Nanobody substitutions against a PTS sugar transporter subunit IIB

The binder covered a methionine-rich surface of helices and loops on the PTS sugar transporter subunit IIB from Lactobacillales. All structures and binding outcomes described here were computed, and none was measured.

Target sequence: MIKIRLICAMGMSTSMVVQKMREAADQLGLKADIAAQSETAFEEQGETVDLLLLGPQIGHLLAPLQERYRDAGFPIAVIDLMDYGMLNGEKILKDGLALIEEAK

Starting nanobody: EVQLVESGGGLVQAGGSLRLFCAASGFTFSDYIMAWLRQAPGKRREWVALIQTDGSTKYADSVKDRFTISRDNAKNTVSLQMNSLKPEDTAIYFCARLDEGIIDLWGQGTQVTVSS

The two are predicted to dock like this:
Amino acid sequence: MIKIRLICAMGMSTSMVVQKMREAADQLGLKADIAAQSETAFEEQGETVDLLLLGPQIGHLLAPLQERYRDAGFPIAVIDLMDYGMLNGEKILKDGLALIEEAK
Amino acid sequence: EVQLVESGGGLVQAGGSLRLFCAASGFTFSDYIMAWLRQAPGKRREWVALIQTDGSTKYADSVKDRFTISRDNAKNTVSLQMNSLKPEDTAIYFCARLDEGIIDLWGQGTQVTVSS
Repeated sequence: MIKIRLICAMGMSTSMVVQKMREAADQLGLKADIAAQSETAFEEQGETVDLLLLGPQIGHLLAPLQERYRDAGFPIAVIDLMDYGMLNGEKILKDGLALIEEAK
Repeated sequence: EVQLVESGGGLVQAGGSLRLFCAASGFTFSDYIMAWLRQAPGKRREWVALIQTDGSTKYADSVKDRFTISRDNAKNTVSLQMNSLKPEDTAIYFCARLDEGIIDLWGQGTQVTVSS
């Protein structure tokens, strides 16, 4: 089961993006655990993930998080602003899966 | 009332140019990211261009270097200059506002038809 976590600035838009990504995973027959968390909750849980995605409004956190987790073995990326704005969960998921594959 | 109204569409020959306008009312325009999207008959709606509150822009690859999005915060308008038009640019063009990173307001659209 692929584990993906999203950190975003806003709860309602995050929920909509997560739902669209889950729908895309179901259409692909992919077993995925996709959920949103605050940055604080993600750090406190200490869980291993396959991918960490950042909402476009917090893209400035990319470099600090890549440095903090550089030895953790999972990719971190910012969701494209237009994909996020259109709730294009399929493209967000497929791009994320490509990042996971590249990181192997 | 909160609304976006597009104008400037029409029929134009391939290779020609057209400028679209979007008038915003009922909200603090300068606080929002604005965008142009388009939809050809029978196809999914696709993004064209986006302009952020600081004036920075992003374009779909298919229109890059041919289309220019701009905004005038004093007039509450966003515009799209379309050059080197191709028949595949034929679509209804929509102005949109983004809030919380998601499109939450659409205009009615304006038709652009590019004849060969």

Residue numbers run sequentially along each chain and follow no antibody scheme. At the start, the binder's framework and CDR2 lay against target Leu81, Met82 and Met86, with a salt bridge to Asp80. Its CDR3 reached the target around Ser13 and from Tyr84 to Leu87. Each step was made on the running best, and substitutions were carried forward only where stated.

The first step changed binder Leu50 to Tyr and Gly101 to Ser. The leucine had rested on target Leu81 and Met82, and the glycine had shared a backbone hydrogen bond with target Gly85. The pair was expected to make little difference. Those contacts survived, and new ones, including Ser101 against target Gln57 and Tyr84, brought no evident benefit.

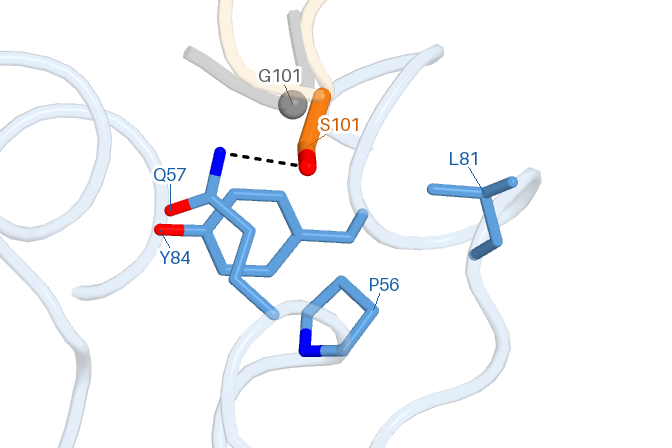
Binder Gly101 to Ser near target Pro56, Gln57, Leu81 and Tyr84, with the old residue gray, the new one orange and the target's residues blue. In every panel, a dashed line is a polar contact in that particular model; a bond that most other predictions lack is treated as absent in the text.

Next came Ile103 to Ser in CDR3, where the binder's backbone also bonded to that of target Gly85. This was expected to hurt badly, and the binder could not be placed reliably. Serine can make the same backbone bond, so the loss probably lay in isoleucine's bulk or its influence on loop shape.

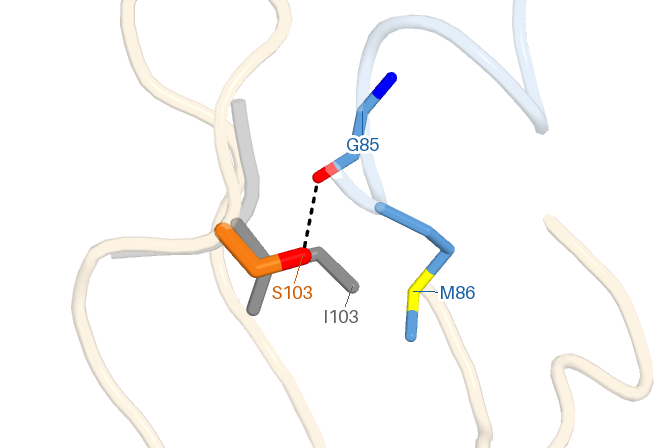
Binder Ile103 to Ser beside target Gly85 and Met86.

Binder Glu100, which touched target Met10 and bonded through its backbone to Ser13, was then changed to Asp. The substitution was expected to help and entered the running best. Asp100 hydrogen-bonded to the backbone of target Met12 and Ser13 and made further bonds with Ser13 and Gln57. The shorter side chain probably set its carboxylate against the start of a helix, where exposed backbone amides suit a negative charge.

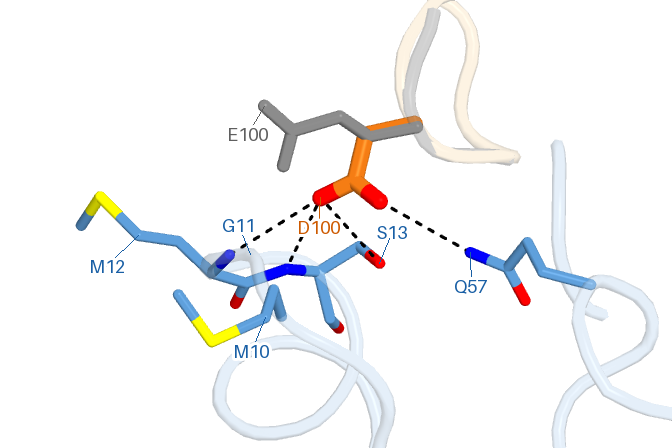
Binder Glu100 to Asp among target Met10, Gly11, Met12, Ser13 and Gln57.

In CDR2, Lys58 to Leu replaced the binder's salt-bridge partner for target Asp80. It was expected to hurt severely. No dependable binding arrangement emerged, plausibly because leucine cannot pair with an acid.

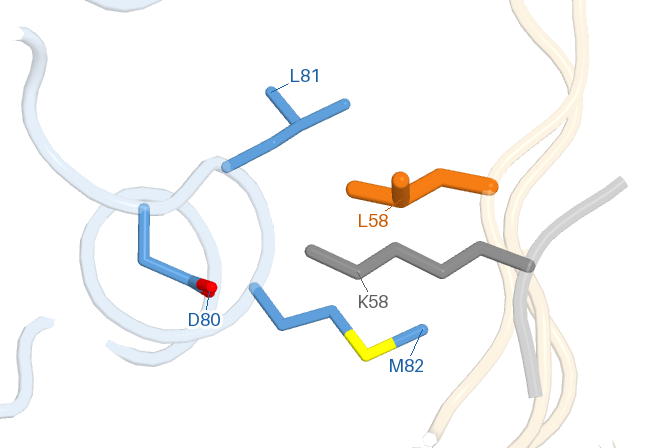
Binder Lys58 to Leu near target Asp80, Leu81 and Met82.

The same binder residue, still paired with target Asp80, was changed from Lys58 to Phe. This too was expected to hurt greatly, and it left the complex uncertain. An aromatic ring apparently could not stand in for the charge.

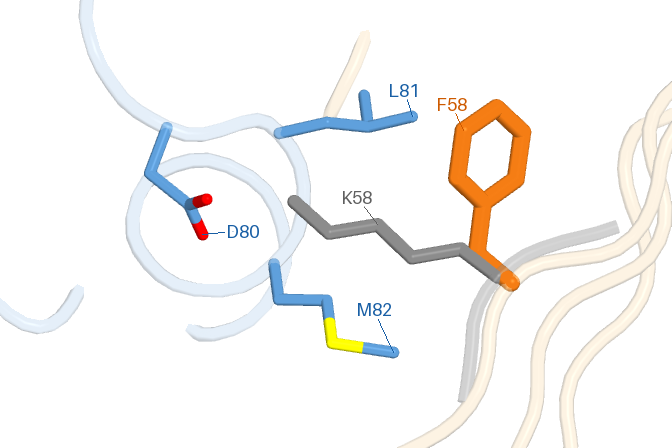
Binder Lys58 to Phe, laid onto the earlier design's pose, with target Asp80, Leu81 and Met82.

Binder Lys58 to Thr put a small polar residue in place of that partner of target Asp80. It was expected to hurt, though less severely. Placement was again unreliable, suggesting that polarity without reach or positive charge was insufficient.

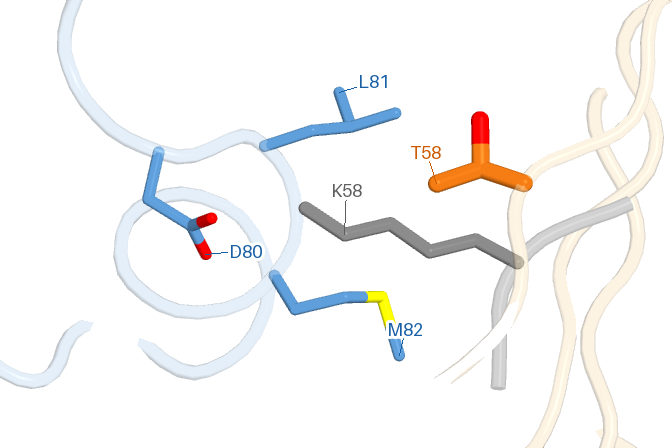
Binder Lys58 to Thr beside target Asp80, Leu81 and Met82.

The following step combined binder Leu50 to Lys, at the contact with target Leu81 and Met82, and Gly101 to Asn, at the backbone bond to target Gly85. Together they were expected to hurt considerably, and no clear docking resulted. A charge against nonpolar residues or lost glycine flexibility could each have been responsible.

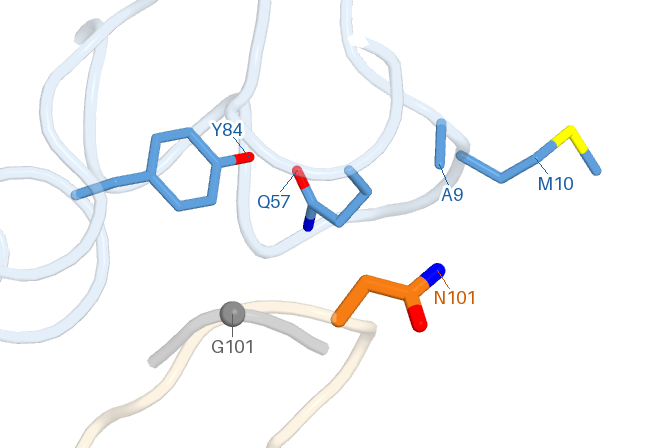
Binder Gly101 to Asn with target Ala9, Met10, Gln57 and Tyr84.

Binder Asp100 to Leu came with Gly101 to Lys. The aspartate had bonded to target Met12, Ser13 and Gln57, and the glycine to Gly85. The combination was expected to hurt badly, with no trustworthy placement. Leucine's inability to form side-chain hydrogen bonds was a likely cause, although the lysine may have contributed.

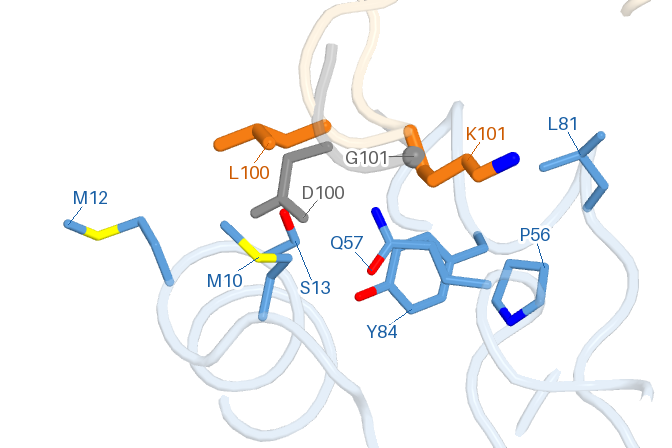
Binder Asp100 to Leu and Gly101 to Lys with target Met10, Met12, Ser13, Pro56, Gln57, Leu81 and Tyr84.

Ile102 to Tyr altered a binder residue nestled against target Ser13, Tyr84 and Leu87. It was expected to hurt a great deal. The complex could not be modelled with confidence, perhaps because the larger ring did not fit the space isoleucine had filled.

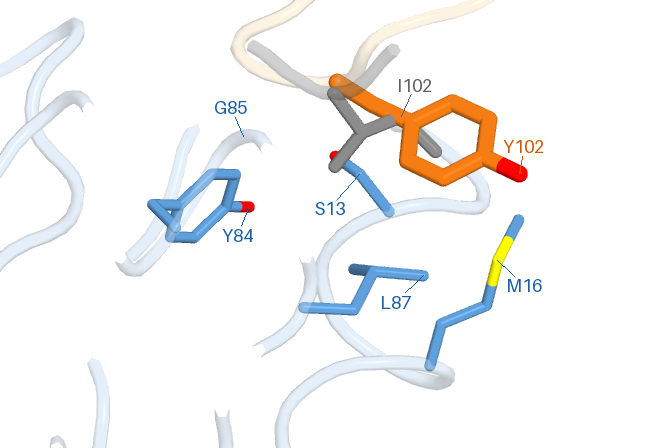
Binder Ile102 to Tyr among target Ser13, Met16, Tyr84, Gly85 and Leu87.

Binder Leu98 to Ala shortened a CDR3 residue with no consistent target contact. The step was expected to hurt severely and left the binder's position unresolved. Contacts did not explain this, though the leucine may have supported the loop from within.

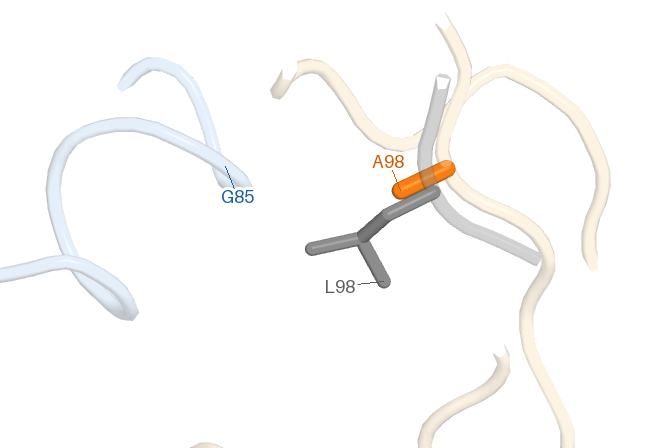
Binder Leu98 to Ala with target Gly85.

Binder Asp100 to Gln revisited the hydrogen bonds to target Met12, Ser13 and Gln57. Glutamine was expected to hurt. Only the bond from its backbone to Ser13 remained, consistent with a longer, neutral side chain suiting the site poorly.

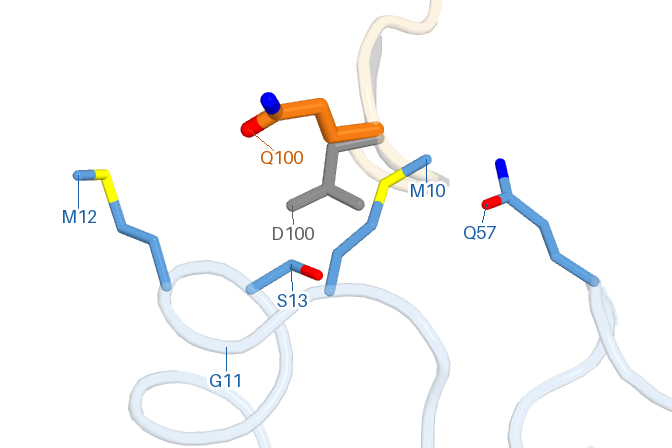
Binder Asp100 to Gln near target Met10, Gly11, Met12, Ser13 and Gln57.

Another step paired binder Tyr59 to Trp with Asp100 to Asn. The tyrosine had made no lasting contact, while the aspartate held target Met12, Ser13 and Gln57. The pair was expected to hurt. Trp59 only grazed target Met82, and Asn100 merely brushed Ser13, Gln57 and Tyr84. Since asparagine is close to aspartate in size, lost charge was a plausible cause, but neither substitution was tested alone.

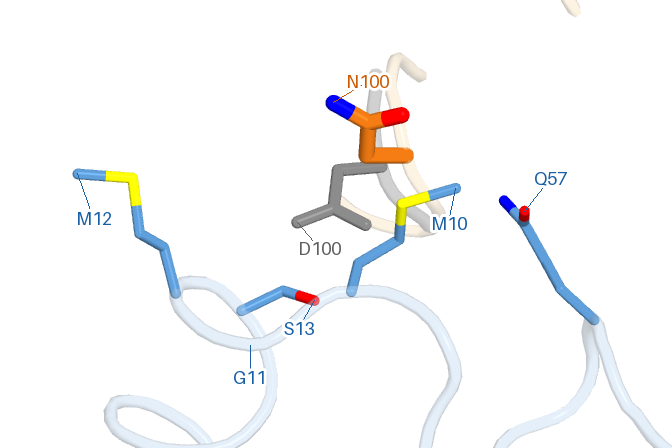
Binder Asp100 to Asn near target Met10, Gly11, Met12, Ser13 and Gln57.

In the binder's CDR2, Gln52 to Lys accompanied Lys58 to Arg. Gln52 had lacked a regular partner, and Lys58 had paired with target Asp80. These substitutions were expected to help, and both joined the running best. Arg58 kept the salt bridge and also leaned on target Met82, while Lys52 lightly touched Leu81. Arginine's broader charged group may have added useful contact, but the credit could not be divided.

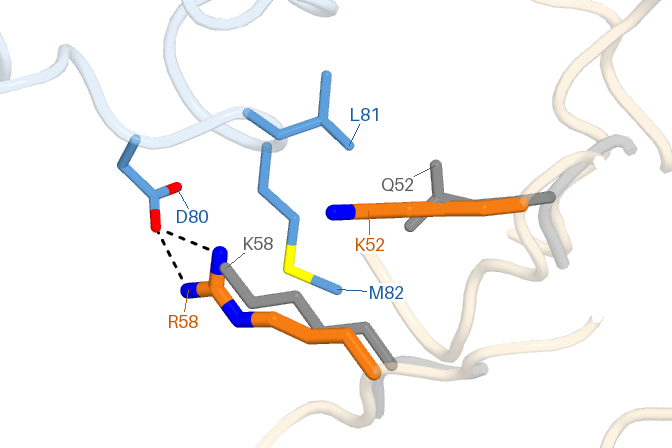
Binder Lys58 to Arg and Gln52 to Lys with target Asp80, Leu81 and Met82.

Binder Gly101 to Trp placed a large ring on the residue whose backbone bonded to target Gly85. It was expected to help and was carried forward. Trp101 gave up that bond and lay against target Gln57, Leu81 and Tyr84, and the binder shifted. Its Arg45 reached target Met82 and its Trp47 reached Leu81, while its Arg58 now bonded to the backbone of target Pro56. Binder Leu37 left target Met86, and Trp47 lost a hydrogen bond to target Met82 and its contact with Gly85. The surface buried by the new ring probably outweighed these losses.

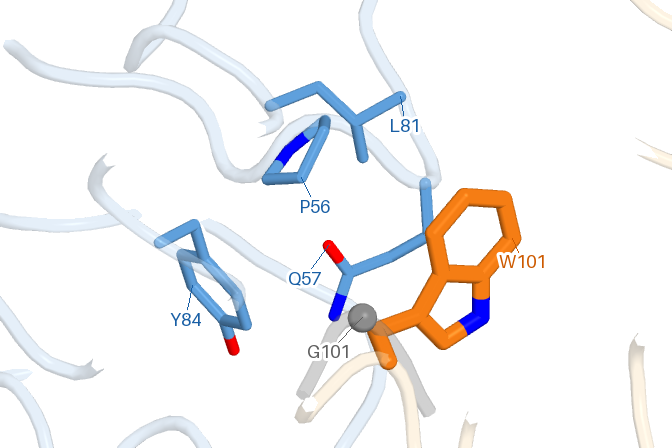
Binder Gly101 to Trp among target Pro56, Gln57, Leu81 and Tyr84.

Binder Asp100 to Glu was then combined with Ile102 to Asp. The aspartate had bonded to target Met12 and Ser13, and the isoleucine had touched Ser13, Tyr84 and Leu87. This was expected to hurt greatly, and no reliable complex emerged. It reversed an earlier gain and put a charge in a largely nonpolar site, and either might have mattered.

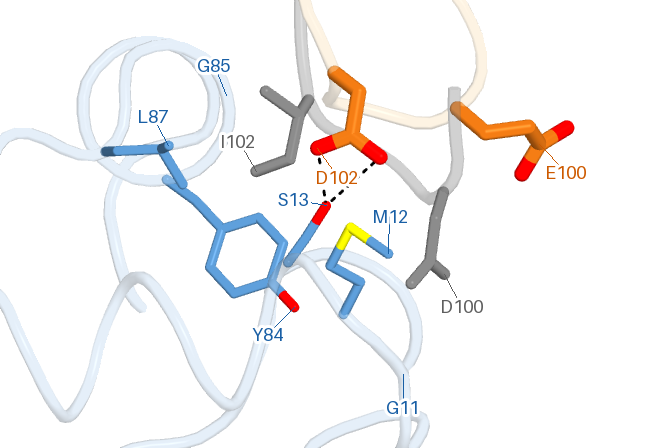
Binder Ile102 to Asp and Asp100 to Glu with target Gly11, Met12, Ser13, Tyr84, Gly85 and Leu87.

Asp100 to Phe exchanged the binder's hydrogen-bonding partner for target Met12 and Ser13 for an aromatic residue. The change was expected to hurt badly. Phe100 rested on Met12 and kept its own backbone bond to Ser13, but the side-chain bonds vanished, and binder Ile103 lost contact with target Met82 and Met86. Nonpolar contact apparently could not replace the carboxylate's bonds.

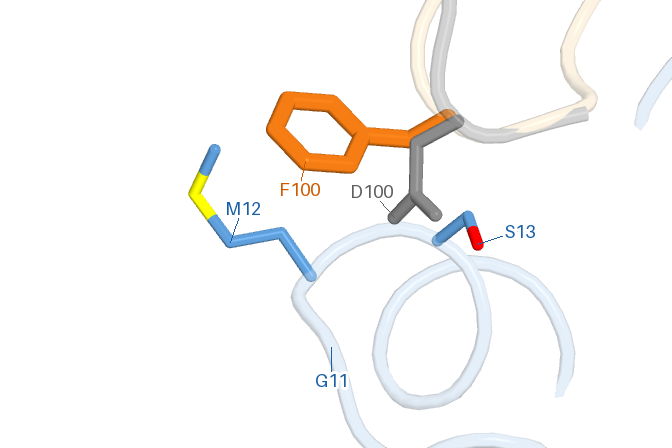
Binder Asp100 to Phe beside target Gly11, Met12 and Ser13.

Binder Ile103 to Asn changed a residue that by now lay against target Met82, Gly85 and Met86 while bonding to the Gly85 backbone. It was expected to hurt severely. Only the backbone bond persisted, and binder Trp106 also parted from target Met86. As with serine, the result suggested a need for nonpolar bulk here.

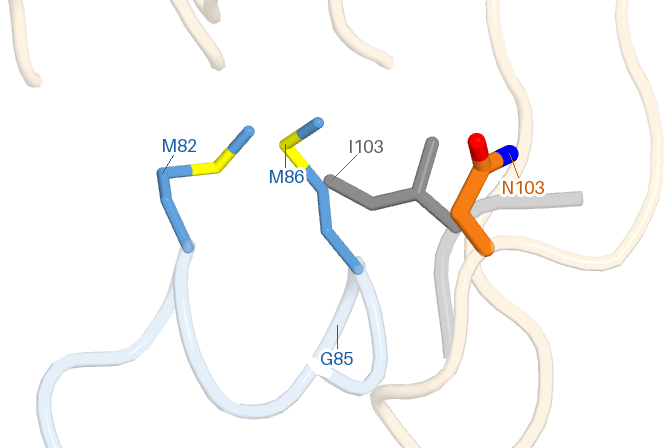
Binder Ile103 to Asn near target Met82, Gly85 and Met86.

Binder Trp101 to Tyr changed the ring facing target Gln57, Leu81 and Tyr84. Tyrosine was expected to hurt. It kept those partners, added target Pro56 and restored the backbone bond to Gly85, and the binder shifted again. Its Arg58 returned from target Pro56 to Asp80, and its Leu37 and Leu50 regained target Met86 and Met82, respectively. Binder Arg45 lost target Met82, and Trp47 lost Leu81. The contacts alone did not explain the outcome, though the larger ring may have supported a more favorable orientation.

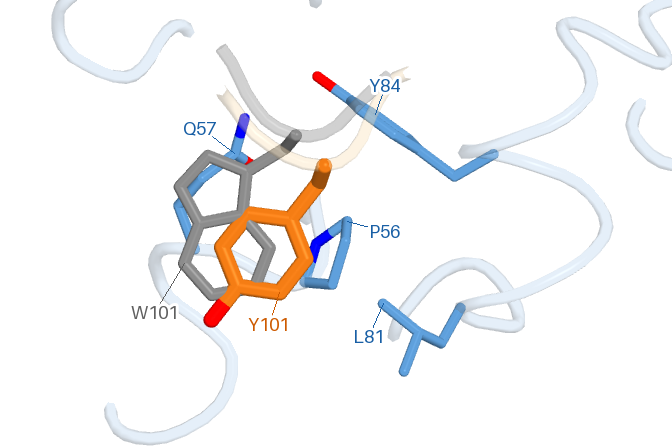
Binder Trp101 to Tyr among target Pro56, Gln57, Leu81 and Tyr84.

The best design overall carried Gln52 to Lys, Lys58 to Arg, Glu100 to Asp and Gly101 to Trp. Together these were expected to help greatly relative to the start, and the interface was modelled with confidence.

Final nanobody: EVQLVESGGGLVQAGGSLRLFCAASGFTFSDYIMAWLRQAPGKRREWVALIKTDGSTRYADSVKDRFTISRDNAKNTVSLQMNSLKPEDTAIYFCARLDDWIIDLWGQGTQVTVSS

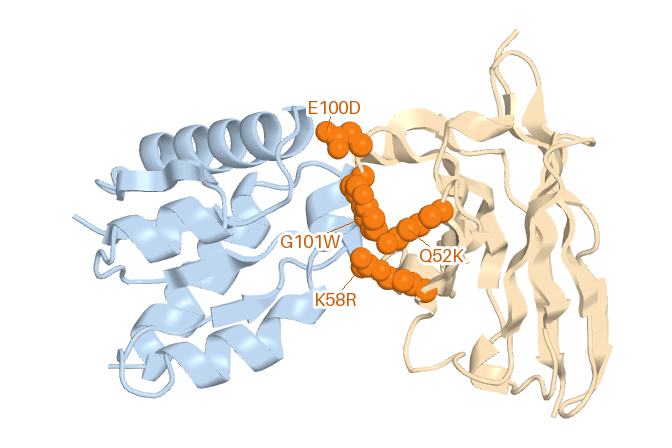
The whole final complex, with the target pale blue, the binder pale orange and the side chains that differ from the start as orange spheres.

Against this target, the predictions favored an interface carried by CDR3. They preferred a short acid at binder position 100 for target Met12 and Ser13, and tryptophan at 101 for Gln57, Leu81 and Tyr84. They favored keeping isoleucine at 102, against target Ser13, Tyr84 and Leu87, and at 103, against Met82 and Met86 with a backbone bond to Gly85. Binder position 58 was best long and positive, although its salt bridge to target Asp80 was absent from the final model. Framework residues, never varied, covered target Leu81, Met82 and Met86 and paired binder Arg44 with target Asp83. In the binder, the predictions disfavored neutral residues at 58, longer or uncharged ones at 100, tyrosine and possibly an acid at 102, small polar residues at 103, and trimming Leu98, even though it made no consistent contact with the target.